# Shaping a Minibinder for an Fe-S Cluster Protector Protein

The surface covered by the binder lay on an Fe-S cluster protector protein from Nitrososphaerota. It combined hydrophobic side chains, drawn from helices and loops, with charged and polar groups. The starting binder was a helical miniprotein of 67 residues. Nothing was measured in the laboratory; all structures and binding effects were predicted by computation.

Target sequence: MIDCIKCKMSKESIEIMNFKGDLGVEIKESVCNECFLEWENDMQMKVMNEYRLDLSNKEHREFLIKKMREFFTLIETEL

Starting binder: MSPFDRTLELLRKARSPNEIAKAAIRLLLMESPEEIEREIRRKVGSPRALRIYRRVKRDPDAYHFHQ

Co-folded model of the target and the binder:
Amino acid sequence: MIDCIKCKMSKESIEIMNFKGDLGVEIKESVCNECFLEWENDMQMKVMNEYRLDLSNKEHREFLIKKMREFFTLIETEL
Amino acid sequence: MSPFDRTLELLRKARSPNEIAKAAIRLLLMESPEEIEREIRRKVGSPRALRIYRRVKRDPDAYHFHQ
Repeated sequence: MIDCIKCKMSKESIEIMNFKGDLGVEIKESVCNECFLEWENDMQMKVMNEYRLDLSNKEHREFLIKKMREFFTLIETEL
Repeated sequence: MSPFDRTLELLRKARSPNEIAKAAIRLLLMESPEEIEREIRRKVGSPRALRIYRRVKRDPDAYHFHQ
């Protein structure tokens, strides 16, 4: 159980974090499993479609990460 | 097992194009496309997975269906 920064409720954390590095640690510590699944199963695709992202492009991959952080309301320094 | 290797295993086990696409997007947030393609060839060895990965990379919209 963690206090999710996105939904402001005490909910279960992400059990298996598949992202590595500081981003993965930050998400696992701050975002509940339900909010993460909302991003991955719904909002992520909407962002990619809205901005017509081409994930072969590094800047577009960085943009997607930025939008994920914004969705989770992570207040943070650059990568 | 590293998060990258765990996601490659999900890609190997995936049964639908949407599952493959979701795993592929996770990989693209972890490593460069060149490394991902090399590891898919080595460790997954599935032409279908590689084809879907390449499609999702250039056109993620192709696999956002609700199925």

The binder's second helix laid I25, L28, L29 and M30 across a patch that included target F19, M48, L55, L64 and I65. Its first helix met the target loop running from I16 to K20, while its fourth helix and the following loop reached target M48, N49, L55 and S56. Each candidate was made from the running best, initially the starting binder, and compared with it. Mutations were carried forward only when a candidate became the running best.

## The polar contacts

The first candidate was R26I/K57W. Binder R26 had formed a salt bridge with target E40, while K57 had rested against target S56 and made backbone hydrogen bonds with target L55 and S56. The candidate was less likely to bind, by the model. No reliable bound structure emerged, but isoleucine cannot form a salt bridge, and tryptophan may have been too bulky beside the loop.

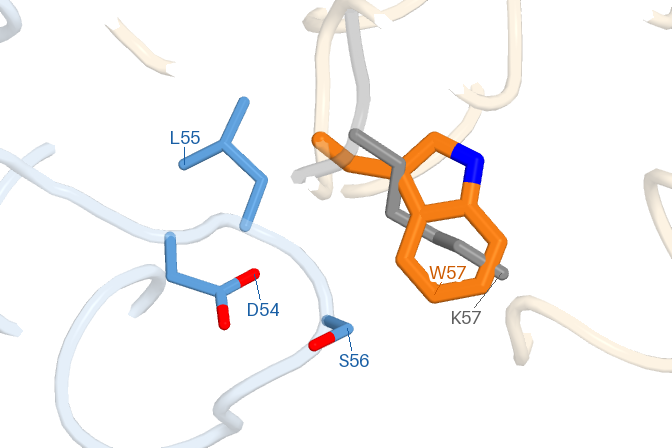
K57W beside target D54, L55 and S56, with the old side chain in gray, the new one in orange and target residues in blue. Dashes in these pictures mark polar contacts in a single prediction; the text counts only contacts that most of the models share.

In R6H/K22R, the original R6 had touched target I16 and hydrogen-bonded to target N18 and the M17 backbone. Binder K22 had lain against target E40 and hydrogen-bonded to target N41. Predicted binding was about the same, so the running best stayed. H6 kept only the contact with target I16, and R22 only the bond to target N41, suggesting that the hydrogen bonds of R6 were dispensable.

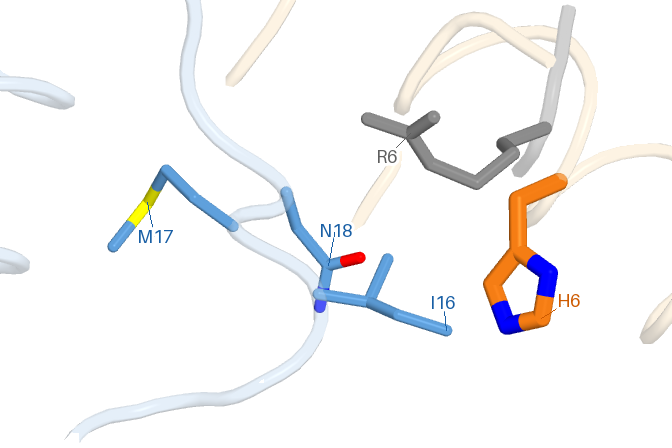
R6H with target I16, M17 and N18.

R26D/L29F changed both the partner of target E40 and a leucine that had nestled among target F19, L64 and I65. The pair was expected to hurt, and the binder could not be placed with confidence. Aspartate would probably repel target E40, although the larger phenylalanine may also have fitted poorly.

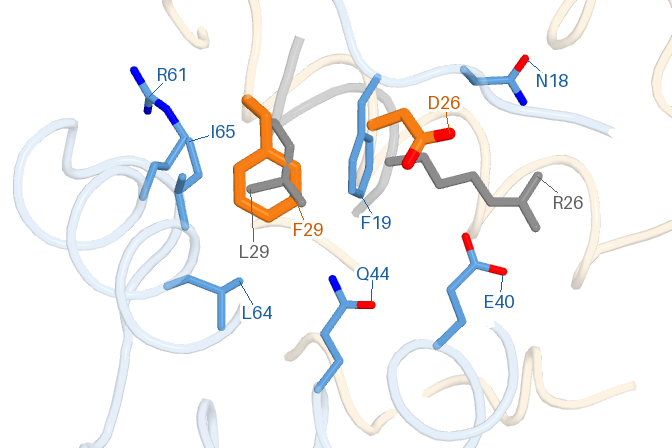
R26D and L29F among target N18, F19, E40, Q44, R61, L64 and I65.

R26H/H64D replaced the same salt-bridging arginine, along with a loop histidine that had only grazed target M45. The model rated this candidate less likely to bind and left its position uncertain. Histidine is shorter than arginine and mostly uncharged, so it was plausibly a poor partner for target E40.

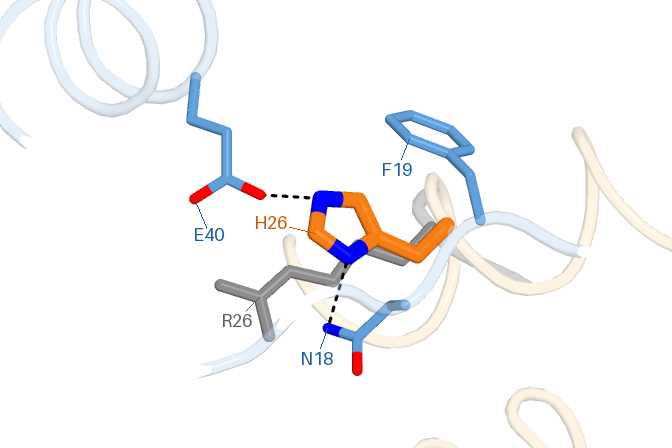
R26H near target N18, F19 and E40.

## The loop after the fourth helix

P33Y/P60R exchanged two binder prolines: P33 had leaned on target R61, and P60 on target M48 and L55. These mutations were expected to hurt. There was no dependable complex to inspect, but a long, charged arginine seemed ill suited to the hydrophobic spot that P60 had occupied.

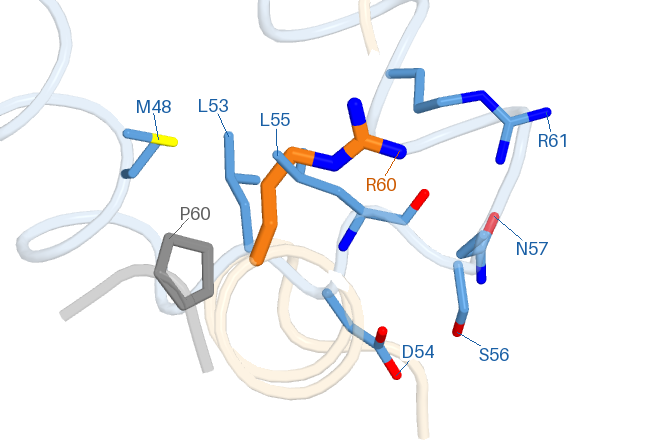
P60R, overlaid on the earlier design's pose, near target M48, L53, L55 and R61.

K22L/P60G altered that same loop proline and the lysine that had met target E40 and N41. Binding became less likely, by the model, with no trustworthy arrangement of the chains. A leucine side chain cannot hydrogen-bond, and glycine offers neither the surface nor the stiffness of proline, so either mutation could have been responsible.

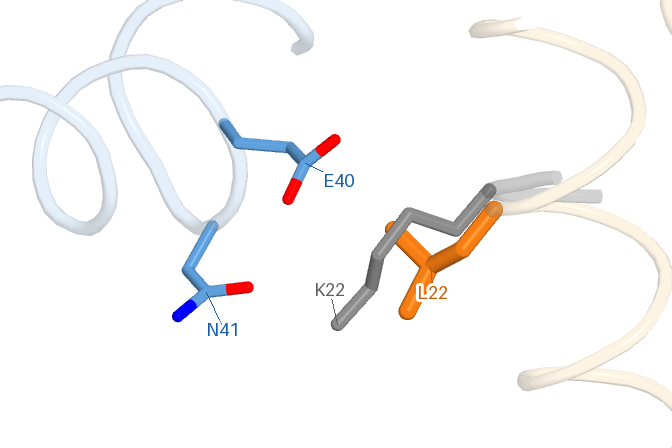
K22L, overlaid on the earlier design's pose, with target E40 and N41.

R6L/D61T replaced the arginine that had engaged target I16, M17 and N18 and an aspartate that had touched target N49. By the model, this candidate was far more likely to bind, and it became the running best. L6 kept the contact with target I16, T61 reached target M45 and M48 as well as N49, and binder R26 gained a hydrogen bond to target N18. Both mutations put uncharged side chains against hydrophobic ones, a plausible benefit, though their shares could not be separated.

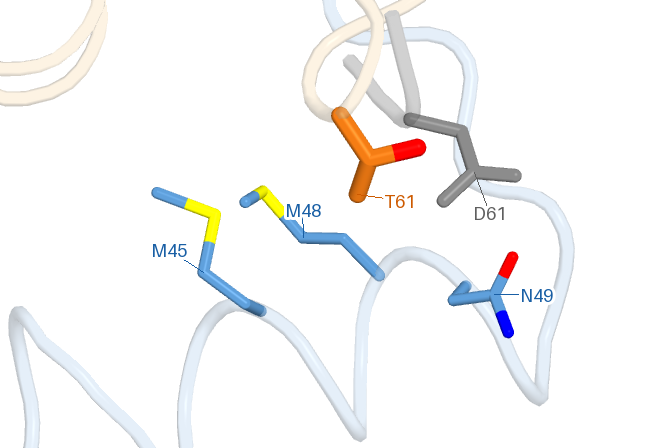
D61T with target M45, M48 and N49.

## The hydrophobic centre

L28M/L29F changed neighbouring leucines, of which L28 had touched target L55, and L29 target F19, L64 and I65. The combination was expected to hurt. Both new residues kept those partners, and F29 added target R61, but binder I25 lost target M48, P33 lost target R61, and R26 lost its hydrogen bond to target N18. The new side chains may have been accommodated at their neighbours' expense.

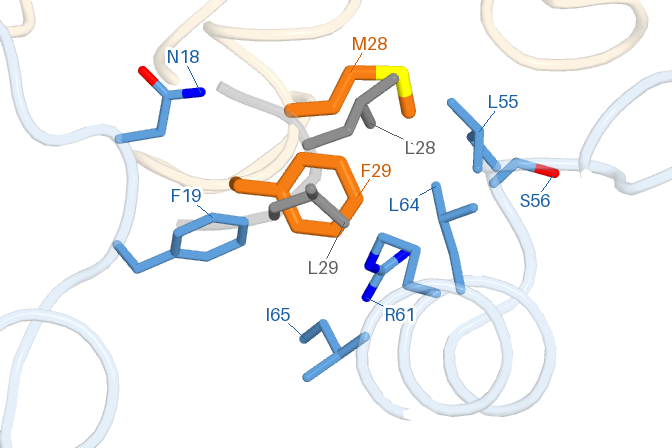
L28M and L29F against target F19, L55, R61, L64 and I65.

In T7W/L29A, a threonine that had just brushed target N18 was mutated together with the central L29. The result was far less likely to bind, by the model, and had no convincing bound position. Alanine probably left a gap against target F19, L64 and I65, though the added tryptophan could also have interfered.

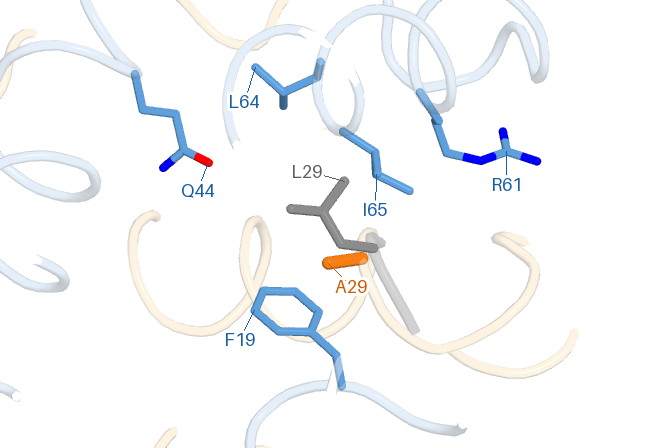
L29A, overlaid on the earlier design's pose, facing target F19, Q44, R61, L64 and I65.

## The binder's amino-terminal end

P3Y/K57A replaced a proline that had lain against target M17 and N18, and the lysine beside target L55 and S56. Together they were expected to hurt. Y3 added target I16, and A57 kept the backbone hydrogen bonds but no longer nestled against target S56. Binder R26 also parted from target N18, and these losses may have outweighed the tyrosine's extra reach.

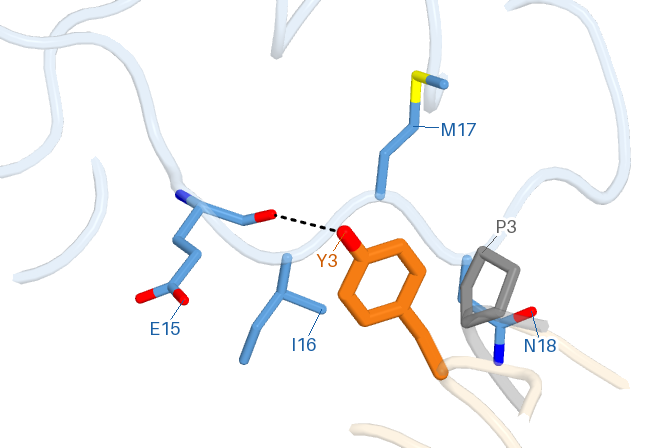
P3Y alongside target E15, I16, M17 and N18.

M1Q/E19A involved the binder's first residue and a glutamate in its second helix, neither of which had held a steady contact with the target. The model found this candidate more likely to bind, making it the running best, with R6L/D61T retained. Q1 and A19 made no lasting contacts either, so the interface did not explain the gain.

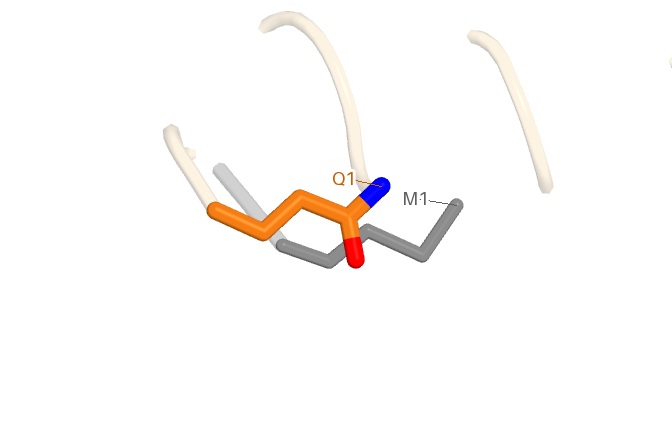
M1Q, with no target residue near enough to be drawn.

## The second helix and the contacts around target L55

K22L/L28F changed the lysine at target E40 and N41 and the leucine at target L55. This pairing was expected to hurt greatly, and the model settled on no reliable complex. Loss of the lysine's hydrogen bond and crowding by the aromatic ring were both possible causes.

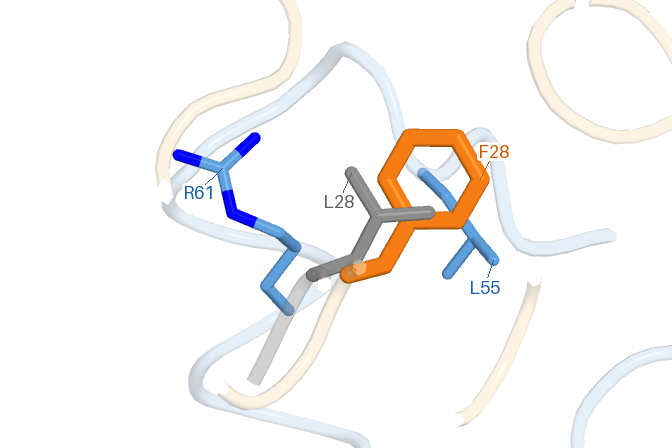
L28F beside target L55 and R61.

E31W/P60F replaced a glutamate that had formed a salt bridge with target K20, and the proline that now sat against target M48, L53 and L55. Binding was far less likely, by the model. W31 touched target K20 without pairing with its charge, while F60 met target M45 and M48 but left L53 and L55. Binder L6 also lost target I16, suggesting that the large rings had disturbed the wider fit.

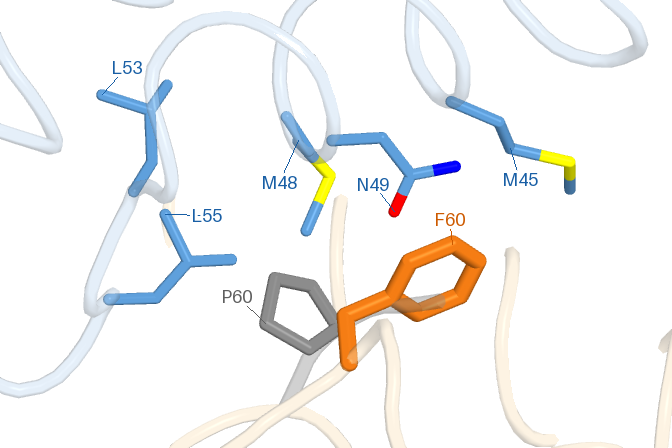
P60F among target M45, M48, N49, L53 and L55.

K22L/P60W again changed the partner of target E40 and N41 and the proline on target M48, L53 and L55. The mutations were expected to do considerable harm. L22 still touched target E40 but lacked the bond to N41. W60 contacted target M48, N49 and L55 and hydrogen-bonded to the L53 backbone, yet binder K57 lost its backbone bond to target L55. The new interactions apparently did not make up for those lost.

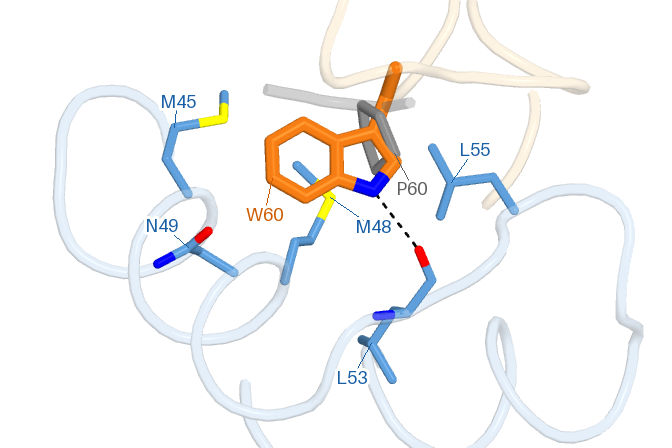
P60W among target M45, M48, N49, L53 and L55.

K22L/K57A removed two binder lysines, one that had met target E40 and N41 and one that had met target L55 and S56. By the model, the candidate was much less likely to bind. L22 had no steady partner, A57 made only backbone hydrogen bonds, and the first helix lost contacts with target I16, M17 and F19. Intact backbone pairing thus seemed insufficient to offset the missing side chains.

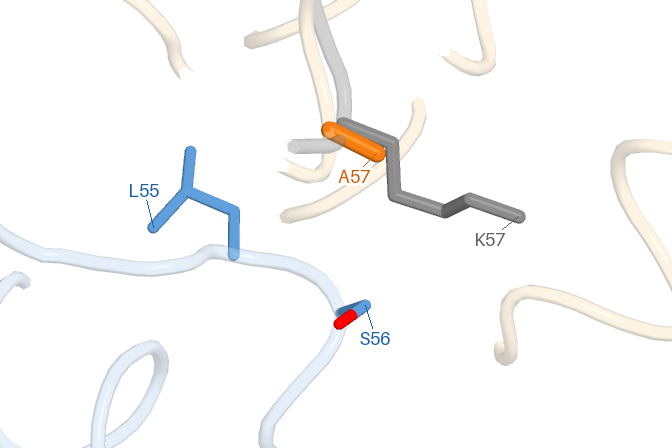
K57A with target L55 and S56.

A23L/A49K enlarged alanines in the binder's second and fourth helices, neither in consistent contact with the target. The pair was expected to help greatly and was carried into the running best. Neither new side chain steadily touched the target, but binder P3 gained target K20, R26 gained target F19, and L29 gained target R61. The mutations may have adjusted how the helices sat, although no direct contact explained the result.

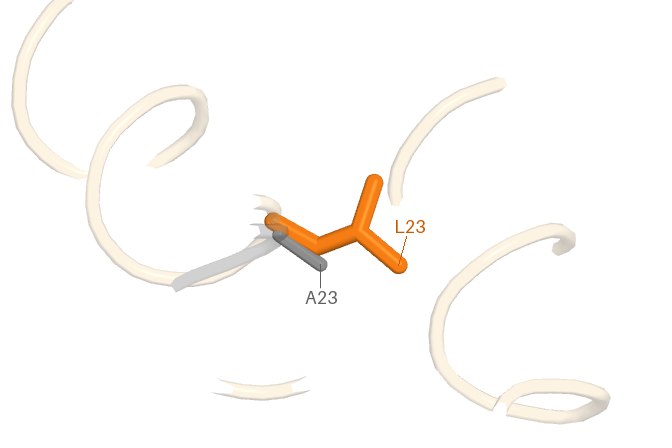
A23L, with no target residue close enough to appear.

## The patch around target M45 and M48

In K22M/P60A, the original lysine had engaged target E40 and N41, and the proline target M48, L53 and L55. The model judged binding far less likely and gave no firm placement. Methionine approaches lysine's length but lacks its charged hydrogen-bond donor, and alanine lacks proline's ring; either deficit may have mattered.

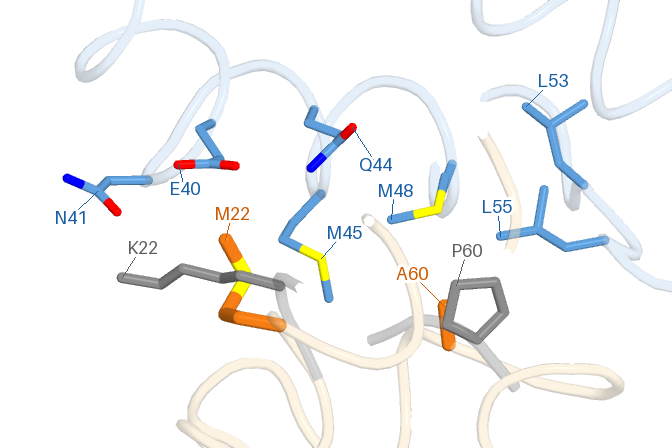
K22M and P60A with target E40, N41, M48, L53 and L55.

P60F/T61S changed that proline and the adjacent threonine, which had rested on target M45 and M48. These mutations were expected to hurt severely. F60 contacted target M45, M48 and N49 but not L53 or L55, and S61 only skimmed target N49. The ring appeared to occupy the threonine's former surface while leaving part of the proline's uncovered.

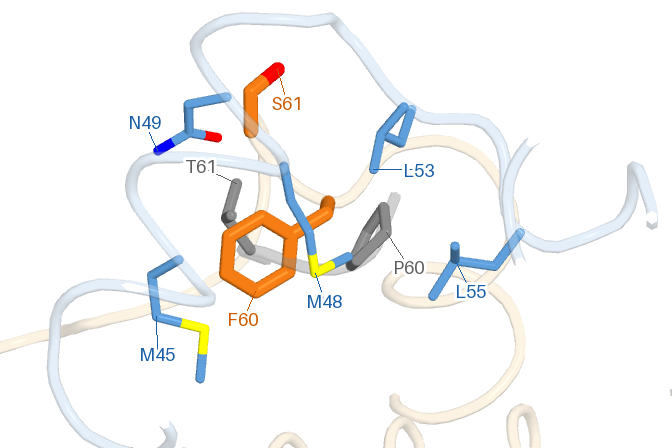
P60F and T61S with target M45, M48, N49, L53 and L55.

## The interface as a whole

The best design overall combined R6L/D61T, M1Q/E19A and A23L/A49K. By the model, it was far more likely to bind than the starting binder, and its interface was predicted with confidence.

Final binder: QSPFDLTLELLRKARSPNAIAKLAIRLLLMESPEEIEREIRRKVGSPRKLRIYRRVKRDPTAYHFHQ

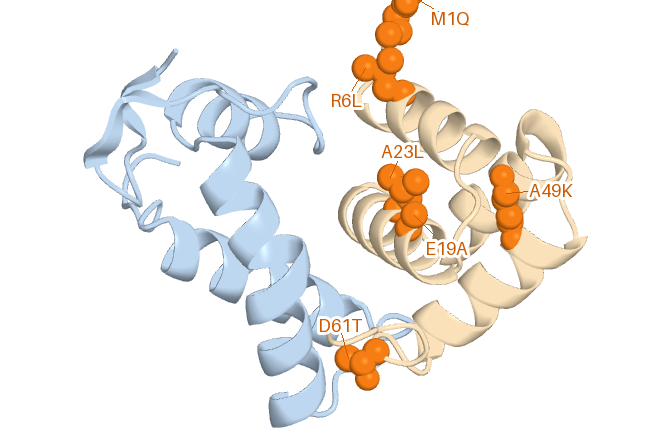
The final complex, with the target in pale blue, the binder in pale orange and side chains that differ from the start as orange spheres.

The predictions favored a binder with an aliphatic centre: I25, L28, L29 and M30 spread over target F19, M48, L55, L64 and I65. Around it they favored specific polar partners, with binder R26 pairing with target E40, E31 with target K20, and a lysine or possibly arginine at position 22 bonding to target N41. Binder K57 supplied both backbone pairing and packing at the target loop containing L55 and S56. Uncharged side chains of modest size suited the flanks, with L6 on target I16, P60 on target M48, L53 and L55, and T61 on target M45 and M48.

Because mutations came in pairs, the lessons for single positions remained inferences. Still, the predictions disfavored every candidate that replaced binder R26, L29, K57 or P60, or made position 22 hydrophobic, and every one that introduced phenylalanine, tyrosine or tryptophan at the interface. They favored preserving those anchors and seeking gains on the flanks and at positions outside direct contact with the target.